The starting design is a 123-residue nanobody (VHH) modelled against a mostly helical patch of its target, the endolysin of Acyrthosiphon pisum secondary endosymbiont phage 1.

Target sequence: MHISEKGLVLIKRYEGLRLKAYQCRAGRWTLGYGHTHNLNIGDVITQEQAEAFLREDIAQVTALLNTQIKVPLTQNQYDAICSLVFNIGMTAFTTSTLLKKLNVGDYSGASAEFMKWSKAKVNGKRTPLPGLIKRRQAEKALFESA

Starting binder: EVQLVESGGGLVQPGGSLRLSCAASGFSLSDIFGIGWVRRAPGKGEELVARLHLILSKTYYADSVKGRFTISADISKNTAYLQMNSLRVEDTAVYYCARSQDFDLESLDFDIWGQGTLVTVSS

Here is the predicted structure of the unmutated complex.
Amino acid sequence: MHISEKGLVLIKRYEGLRLKAYQCRAGRWTLGYGHTHNLNIGDVITQEQAEAFLREDIAQVTALLNTQIKVPLTQNQYDAICSLVFNIGMTAFTTSTLLKKLNVGDYSGASAEFMKWSKAKVNGKRTPLPGLIKRRQAEKALFESA
Amino acid sequence: EVQLVESGGGLVQPGGSLRLSCAASGFSLSDIFGIGWVRRAPGKGEELVARLHLILSKTYYADSVKGRFTISADISKNTAYLQMNSLRVEDTAVYYCARSQDFDLESLDFDIWGQGTLVTVSS
């Protein structure tokens, strides 16, 4: 499967666009649409480069999903999981209860797991973030919409 | 730059029909969460009339317009529409097109607004 244009809109909306490297609330250096890999402090990119990073990062996520998920997905379900994994990371997903429930055909249980990914480290403490809660709610709603 | 421009308002008799258009420029309707129509009648606040959730492909209509109004979008023309049938005097208002980046279907948190178009329903 591949991400749809609607899935791309979801990721872009919640990641936002930054053309100059910055530290996100979790303290990681970030650029483009949530790109964190191979950054130098002070890097500046064009919008075209941000789109290229997004495509590369999504391609890694979709490759992971296509090998790790053993059950049928609707396009909406696939797009929702792409957005979640793009944000929480591929390692977190591969060890998640969400994936475990999904692969035994428990779609309802997997849907409930989205809300468990609403915290980030703030000053060394895992703290619920309103922005993550809102994003998880949107991703869960997309997953549940046939 | 980023704009919404409404058109199609005017004077119409009760029971008549109008079609409002909302042309987007500076962005594509395919890149946003939703588009909505909000109206402001004399002496009243803002009322969300209709909303199209472009990700979920779902619609919302106020009870006062349900069955009479239809929201739609033509992505190829980058334009949203409000088809208004069986118009009533109480539908008289300024109608605004608005862009939504809130995933909540019923939210009034719109970030881009048009100038408004006047609809007058009168004999």

Numbering is sequential along each chain and follows no antibody scheme. All structures and binding outcomes here are predicted, not measured.

In the binder's CDR1 loop, Phe33 lies against target Val9, Leu10, Arg13 and Tyr14. In CDR2, Ile55 rests on target Lys6 and Val9, Leu56 meets target Leu142, and Ser57 hydrogen-bonds to Lys6. In CDR3, Gln101 leans on Arg13 and makes a backbone hydrogen bond with it, Asp102 forms a salt bridge with target Lys134, and Phe103 sits on target Leu10, Ala138 and Ala141.

Each step mutates the best binder so far, called the reference, and is judged against it.

## Step 1: Gln101Leu

As a result of Gln101Leu, predicted affinity toward the target falls. Binder Gln101 both rests on target Arg13 and hydrogen-bonds to it, whereas the leucine variant cannot be placed reliably. A purely nonpolar side chain may be a poorer neighbour for arginine, although no trustworthy structure confirms this. The starting design remains the reference.

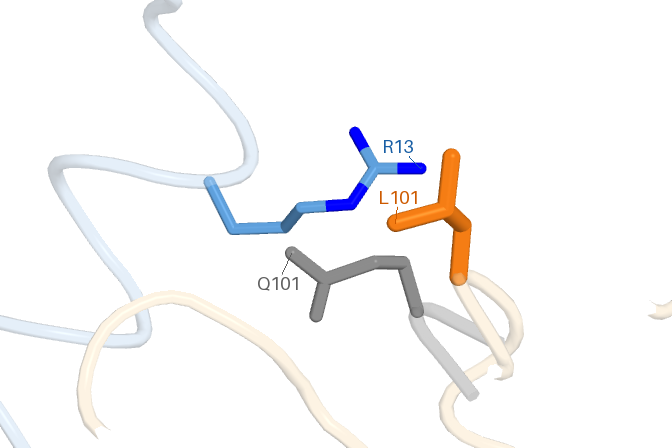
Gln101Leu beside target Arg13, with the old side chain in gray, the new one in orange and the target in blue. Only one of the repeated predictions is pictured each time, with dashes for its possible hydrogen bonds; a bond that most other predictions lack is treated as absent in the text.

## Step 2: Ser28Thr

Consider Ser28Thr, which is predicted to worsen binding. Binder Ser28, in CDR1, has no stable contact with the target, yet adding a methyl group leaves the binding mode uncertain. The contacts do not explain this, and the mutation is dropped.

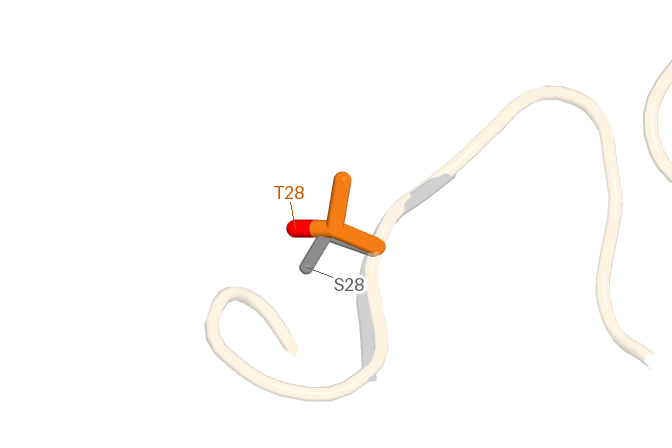
Ser28Thr, with the old binder overlaid on the new pose and no target residue near enough to draw.

## Step 3: Ser57Asp

The model's verdict on Ser57Asp is improved binding to the target. The hydrogen bond from binder Ser57 to target Lys6 becomes a salt bridge. Aspartate is still short and can accept hydrogen bonds, and its negative charge probably adds attraction to the lysine's ammonium group. This variant becomes the reference.

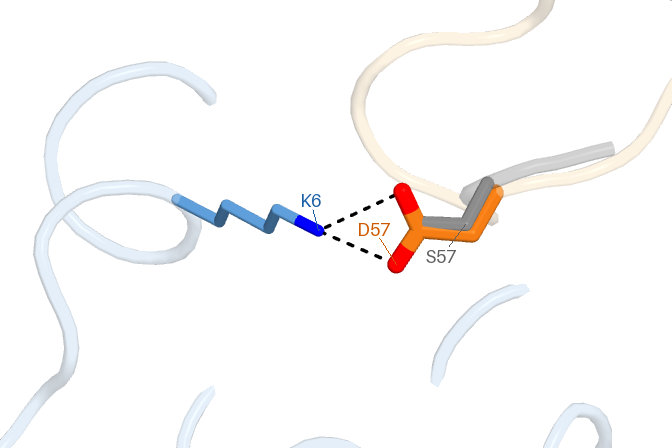
Ser57Asp with target Lys6.

## Step 4: Gln101Asp

Gln101Asp appears to have little effect on predicted binding. Binder position 101 trades its packing and backbone hydrogen bond with target Arg13 for a salt bridge to the same residue. Binder Asp111 also pairs with Arg13, but binder Arg99 now brings a positive charge close to that arginine.

Meanwhile, target Lys134 switches from binder Asp102 to binder Asp109, and binder Phe103 loses touch with target Ala141. Gains and losses plausibly cancel, so a new salt bridge has to be judged with its surroundings. The reference keeps Gln101.

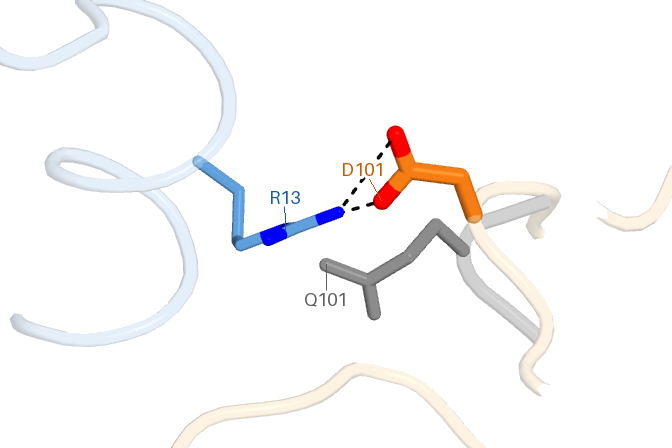
Gln101Asp with target Arg13.

## Step 5: Leu54Trp/Asp102Asn

Binding after Leu54Trp/Asp102Asn is predicted to be greatly reduced. Binder Leu54 only grazes target Lys6, while Trp54 makes a backbone hydrogen bond to target Arg13, with the nanobody in a different pose. Neutral Asn102 gives up the salt bridge to target Lys134 and finds no lasting partner. The bulky indole, the missing charge or both could be responsible. Neither mutation is kept.

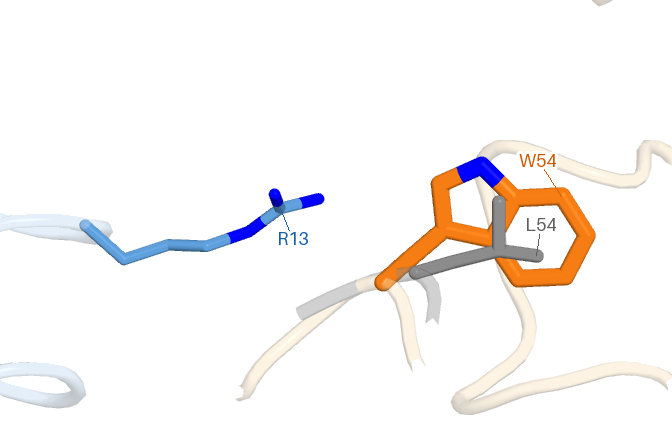
Leu54Trp with target Arg13, the old binder overlaid on the new pose.

## Step 6: Glu106Arg

For the Glu106Arg variant, binding is expected to improve. Neither residue at this binder CDR3 position touches the target consistently, so direct contacts offer no explanation. The charge reversal might alter the loop's shape or its longer-range electrostatics. The reference now carries Ser57Asp/Glu106Arg.

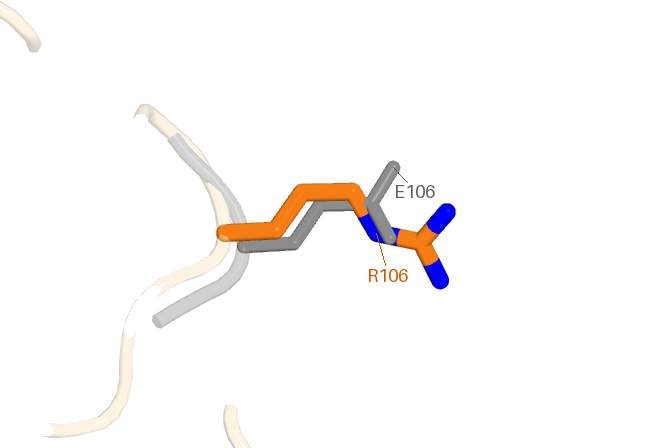
Glu106Arg, with no target residue close enough to show.

## Step 7: Ile55Gln/Phe103Arg

As a result of Ile55Gln/Phe103Arg, much of the predicted affinity is lost. In the reference, binder Ile55 covers target Lys6 and Val9, and binder Phe103 covers target Leu10, Ala138 and Ala141. The variant has no dependable pose. Burying an amide or a charge against nonpolar groups costs hydration with little in return, which is a likely cause, but the two mutations cannot be separated here. Both are discarded.

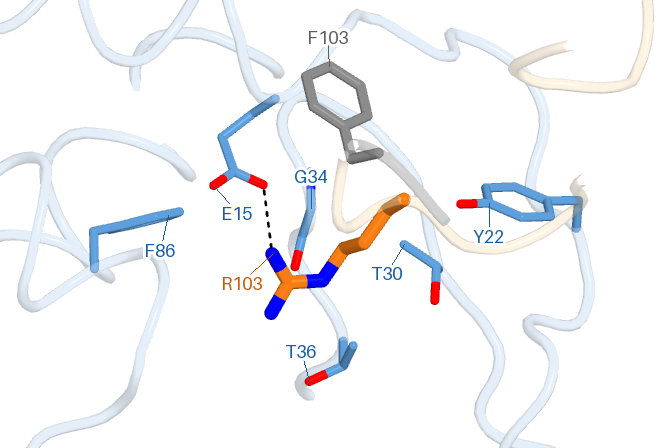
Phe103Arg with target Glu15, Tyr22, Thr30, Gly34, Thr36 and Phe86, the old binder overlaid on the new pose.

## Step 8: Ser28Thr

Consider Ser28Thr on the present reference, where it leaves computed binding about the same. Like serine, threonine makes no persistent target contact. Elsewhere, binder Phe103 gains contact with target Leu142, while binder Gln101 loses its backbone hydrogen bond to target Arg13. The contrast with step 2 suggests that a mutation's effect depends on the sequence around it. Ser28 stays in the reference.

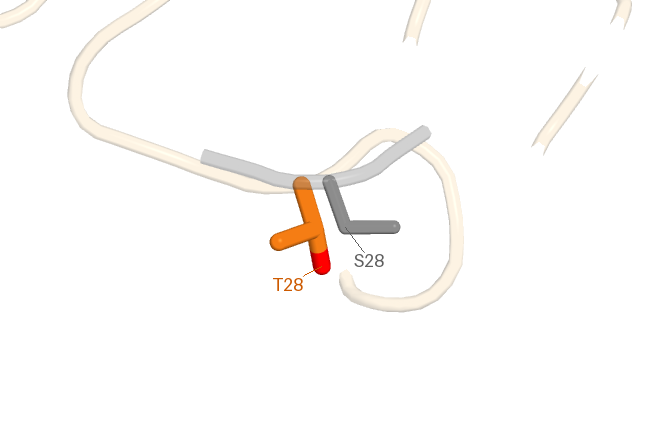
Ser28Thr, with no target residue within drawing range.

## Step 9: Ile32Val/Asp102Tyr

For Ile32Val/Asp102Tyr, the model gives severely impaired binding. Binder Ile32 only brushes target Val9, whereas binder Asp102 holds a salt bridge to target Lys134 that tyrosine cannot reproduce. No convincing complex emerges. As in step 5, a large loss accompanies removal of this charge, but in both cases a second mutation may contribute. The reference is unchanged.

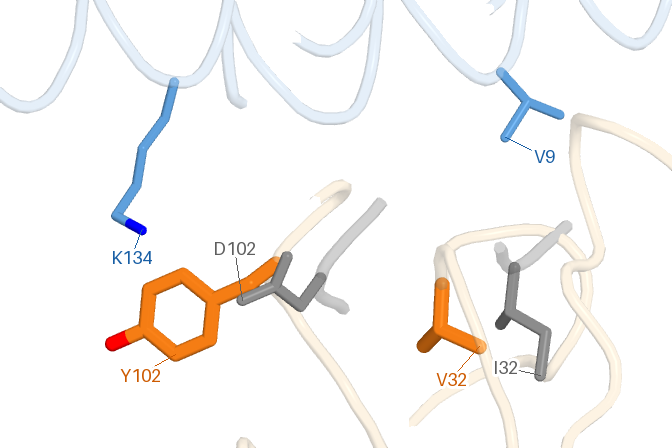
Asp102Tyr and Ile32Val with target Val9 and Lys134.

## Step 10: Asp57Trp/Phe103Val

Asp57Trp/Phe103Val appears to impair modelled binding greatly. Tryptophan removes the binder's charged partner for target Lys6, and valine offers far less surface than phenylalanine to target Leu10, Ala138 and Ala141. The variant's placement is too uncertain to read new contacts from, and either change could account for the loss. Neither is carried forward.

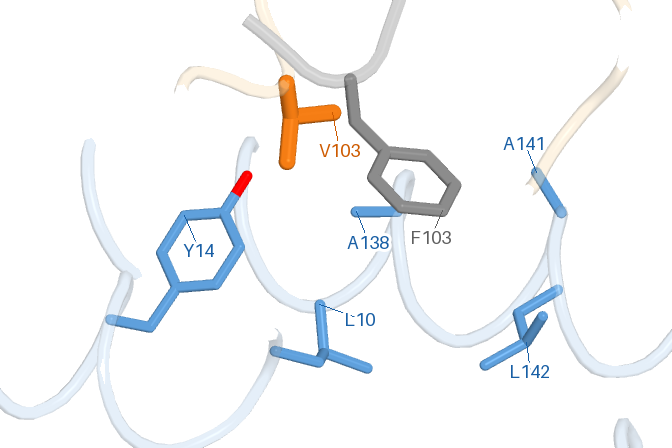
Phe103Val with target Leu10, Tyr14, Ala138, Ala141 and Leu142.

## Step 11: Gln101Asp

Binding after Gln101Asp, now alongside Arg106, is predicted to be essentially unchanged. Again a salt bridge to target Arg13 replaces packing and a backbone hydrogen bond, and again binder Arg99 comes close to that arginine. Binder Asp109 also gains a salt bridge to target Lys134, and binder Ile55 reaches target Leu142. Repulsion between the arginines and the lost glutamine contacts may offset these additions. Gln101 is retained.

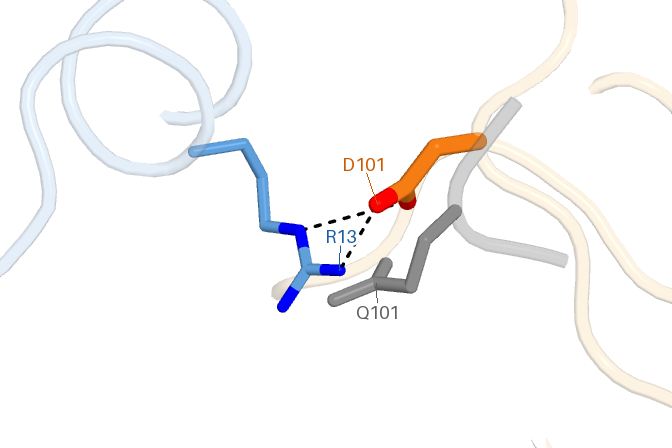
Gln101Asp beside target Arg13.

## Step 12: Phe33Glu

For the Phe33Glu variant, predicted binding deteriorates sharply. The ring of binder Phe33 spans target Val9, Leu10, Arg13 and Tyr14, and with glutamate the model finds no reliable arrangement. An acid might look like a good partner for Arg13, but the rest of this patch is largely nonpolar and probably needs broad hydrophobic cover. The reference keeps Phe33.

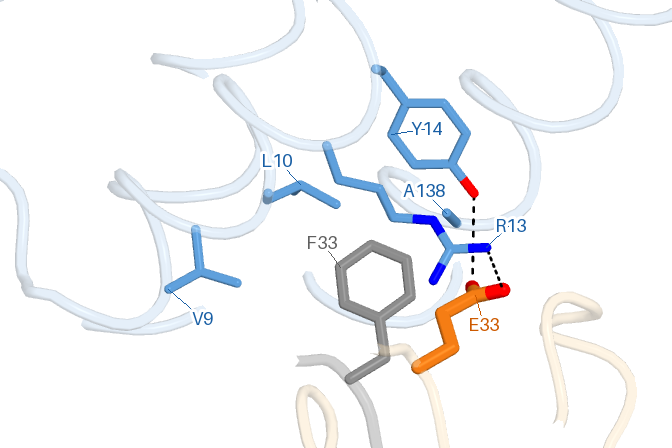
Phe33Glu with target Val9, Leu10, Arg13, Tyr14 and Ala138.

## Step 13: Ser28Arg/Leu54Phe

As a result of Ser28Arg/Leu54Phe, predicted affinity rises. Binder Arg28, like the serine before it, has no stable target contact. Where binder Leu54 only grazes target Lys6, Phe54 makes a backbone hydrogen bond to it. The ring cannot form that bond itself, so it may help by adjusting how CDR2 sits. Neither mutation is tested alone, so the credit belongs to the pair, and both join the reference.

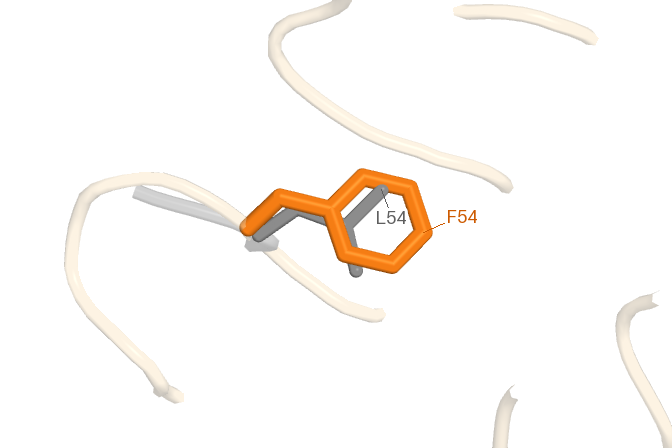
Leu54Phe, with no target residue near enough to be drawn.

## Step 14: Phe103Tyr

Consider Phe103Tyr, which is predicted to make binding far worse. Binder Phe103 lies on target Leu10, Ala138 and Ala141, and one added hydroxyl leaves the complex without a credible pose. Those target side chains cannot hydrogen-bond, so the hydroxyl may be buried without a partner or may simply not fit. Phe103 stays.

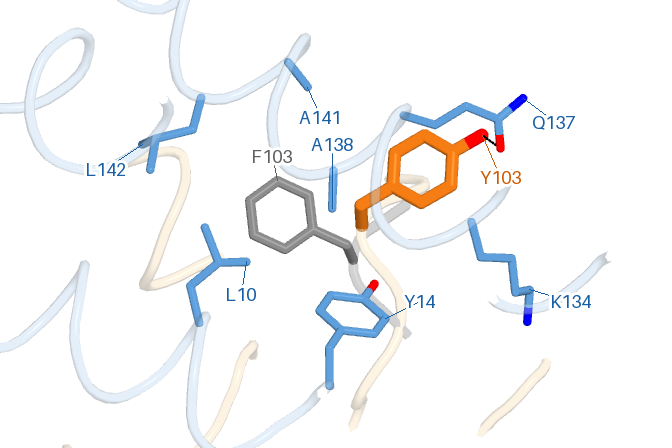
Phe103Tyr with target Leu10, Tyr14, Lys134, Gln137, Ala138, Ala141 and Leu142.

## Step 15: Ile55Glu

The model's result for Ile55Glu is heavily impaired binding. In this reference, binder Ile55 nestles against target Lys6, Val9 and Leu142, while the glutamate variant has no well-defined placement. Although a lysine is nearby, the position seems to call for nonpolar packing, and binder Asp57 already pairs with that charge. The mutation is dropped.

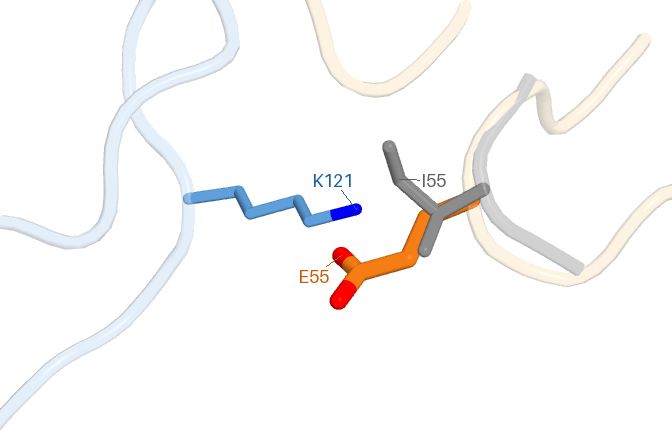
Ile55Glu with target Lys121, the old binder overlaid on the new pose.

## Step 16: Asp57Ile/Asp102Glu

Asp57Ile/Asp102Glu appears to weaken predicted binding. Binder Ile57 rests against target Lys6 but cannot form a salt bridge, while binder Glu102 preserves the one to target Lys134. Binder Phe54 also loses its backbone hydrogen bond to Lys6, and binder Phe103 slips away from target Ala141. A cost from losing the charge at 57 would agree with step 3, though the longer acid at 102 may contribute too. The reference stands.

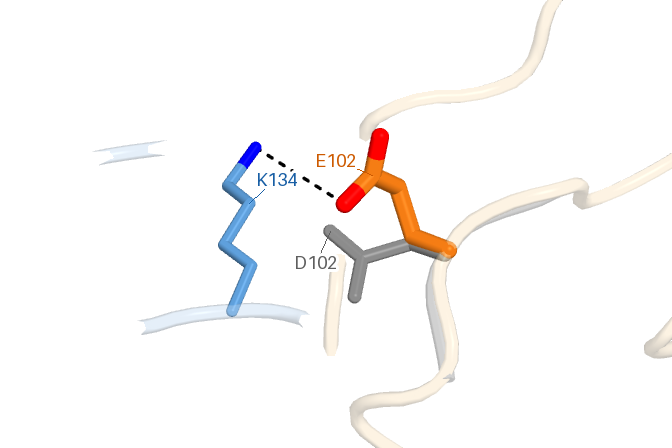
Asp102Glu with target Lys134.

## The final design

The best design overall is Ser28Arg/Leu54Phe/Ser57Asp/Glu106Arg. Its predicted binding is far better than that of the start, and its interface is modelled with moderate confidence.

Final binder: EVQLVESGGGLVQPGGSLRLSCAASGFRLSDIFGIGWVRRAPGKGEELVARLHFILDKTYYADSVKGRFTISADISKNTAYLQMNSLRVEDTAVYYCARSQDFDLRSLDFDIWGQGTLVTVSS

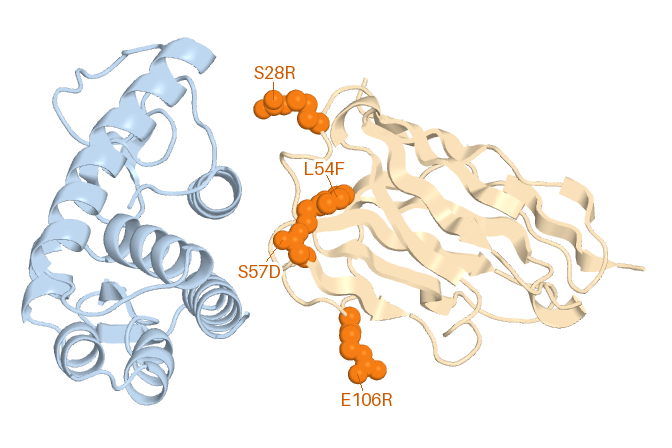
The whole final complex, with the target in pale blue, the binder in pale orange and side chains that differ from the start as orange spheres.

## What this target wants

The predictions favor a nonpolar core on the target's helices. Binder Phe33 covers target Val9, Leu10, Arg13 and Tyr14, binder Phe103 covers target Leu10, Ala138 and Ala141, and binder Ile55 lies on target Lys6, Val9 and Leu142. Binder Leu56 also meets Leu142 but is never varied.

Around that core, they favor polar partners for the target's basic residues. Binder Asp57 opposite target Lys6 has the clearest support. An acid at binder 102 opposite target Lys134 also looks useful, though it is only ever changed alongside another residue. Glutamine and aspartate serve about equally at binder 101, beside target Arg13. Binder Arg106 and the Arg28/Phe54 pair are favored too, although neither arginine makes a lasting target contact.

The predictions weigh most clearly against glutamate at binder 33 or 55, even with a basic target residue nearby, and against tyrosine at 103. Leucine at 101 is disfavored as well, as are the tested combinations that remove the acid at 57 or 102 or replace the ring at 103.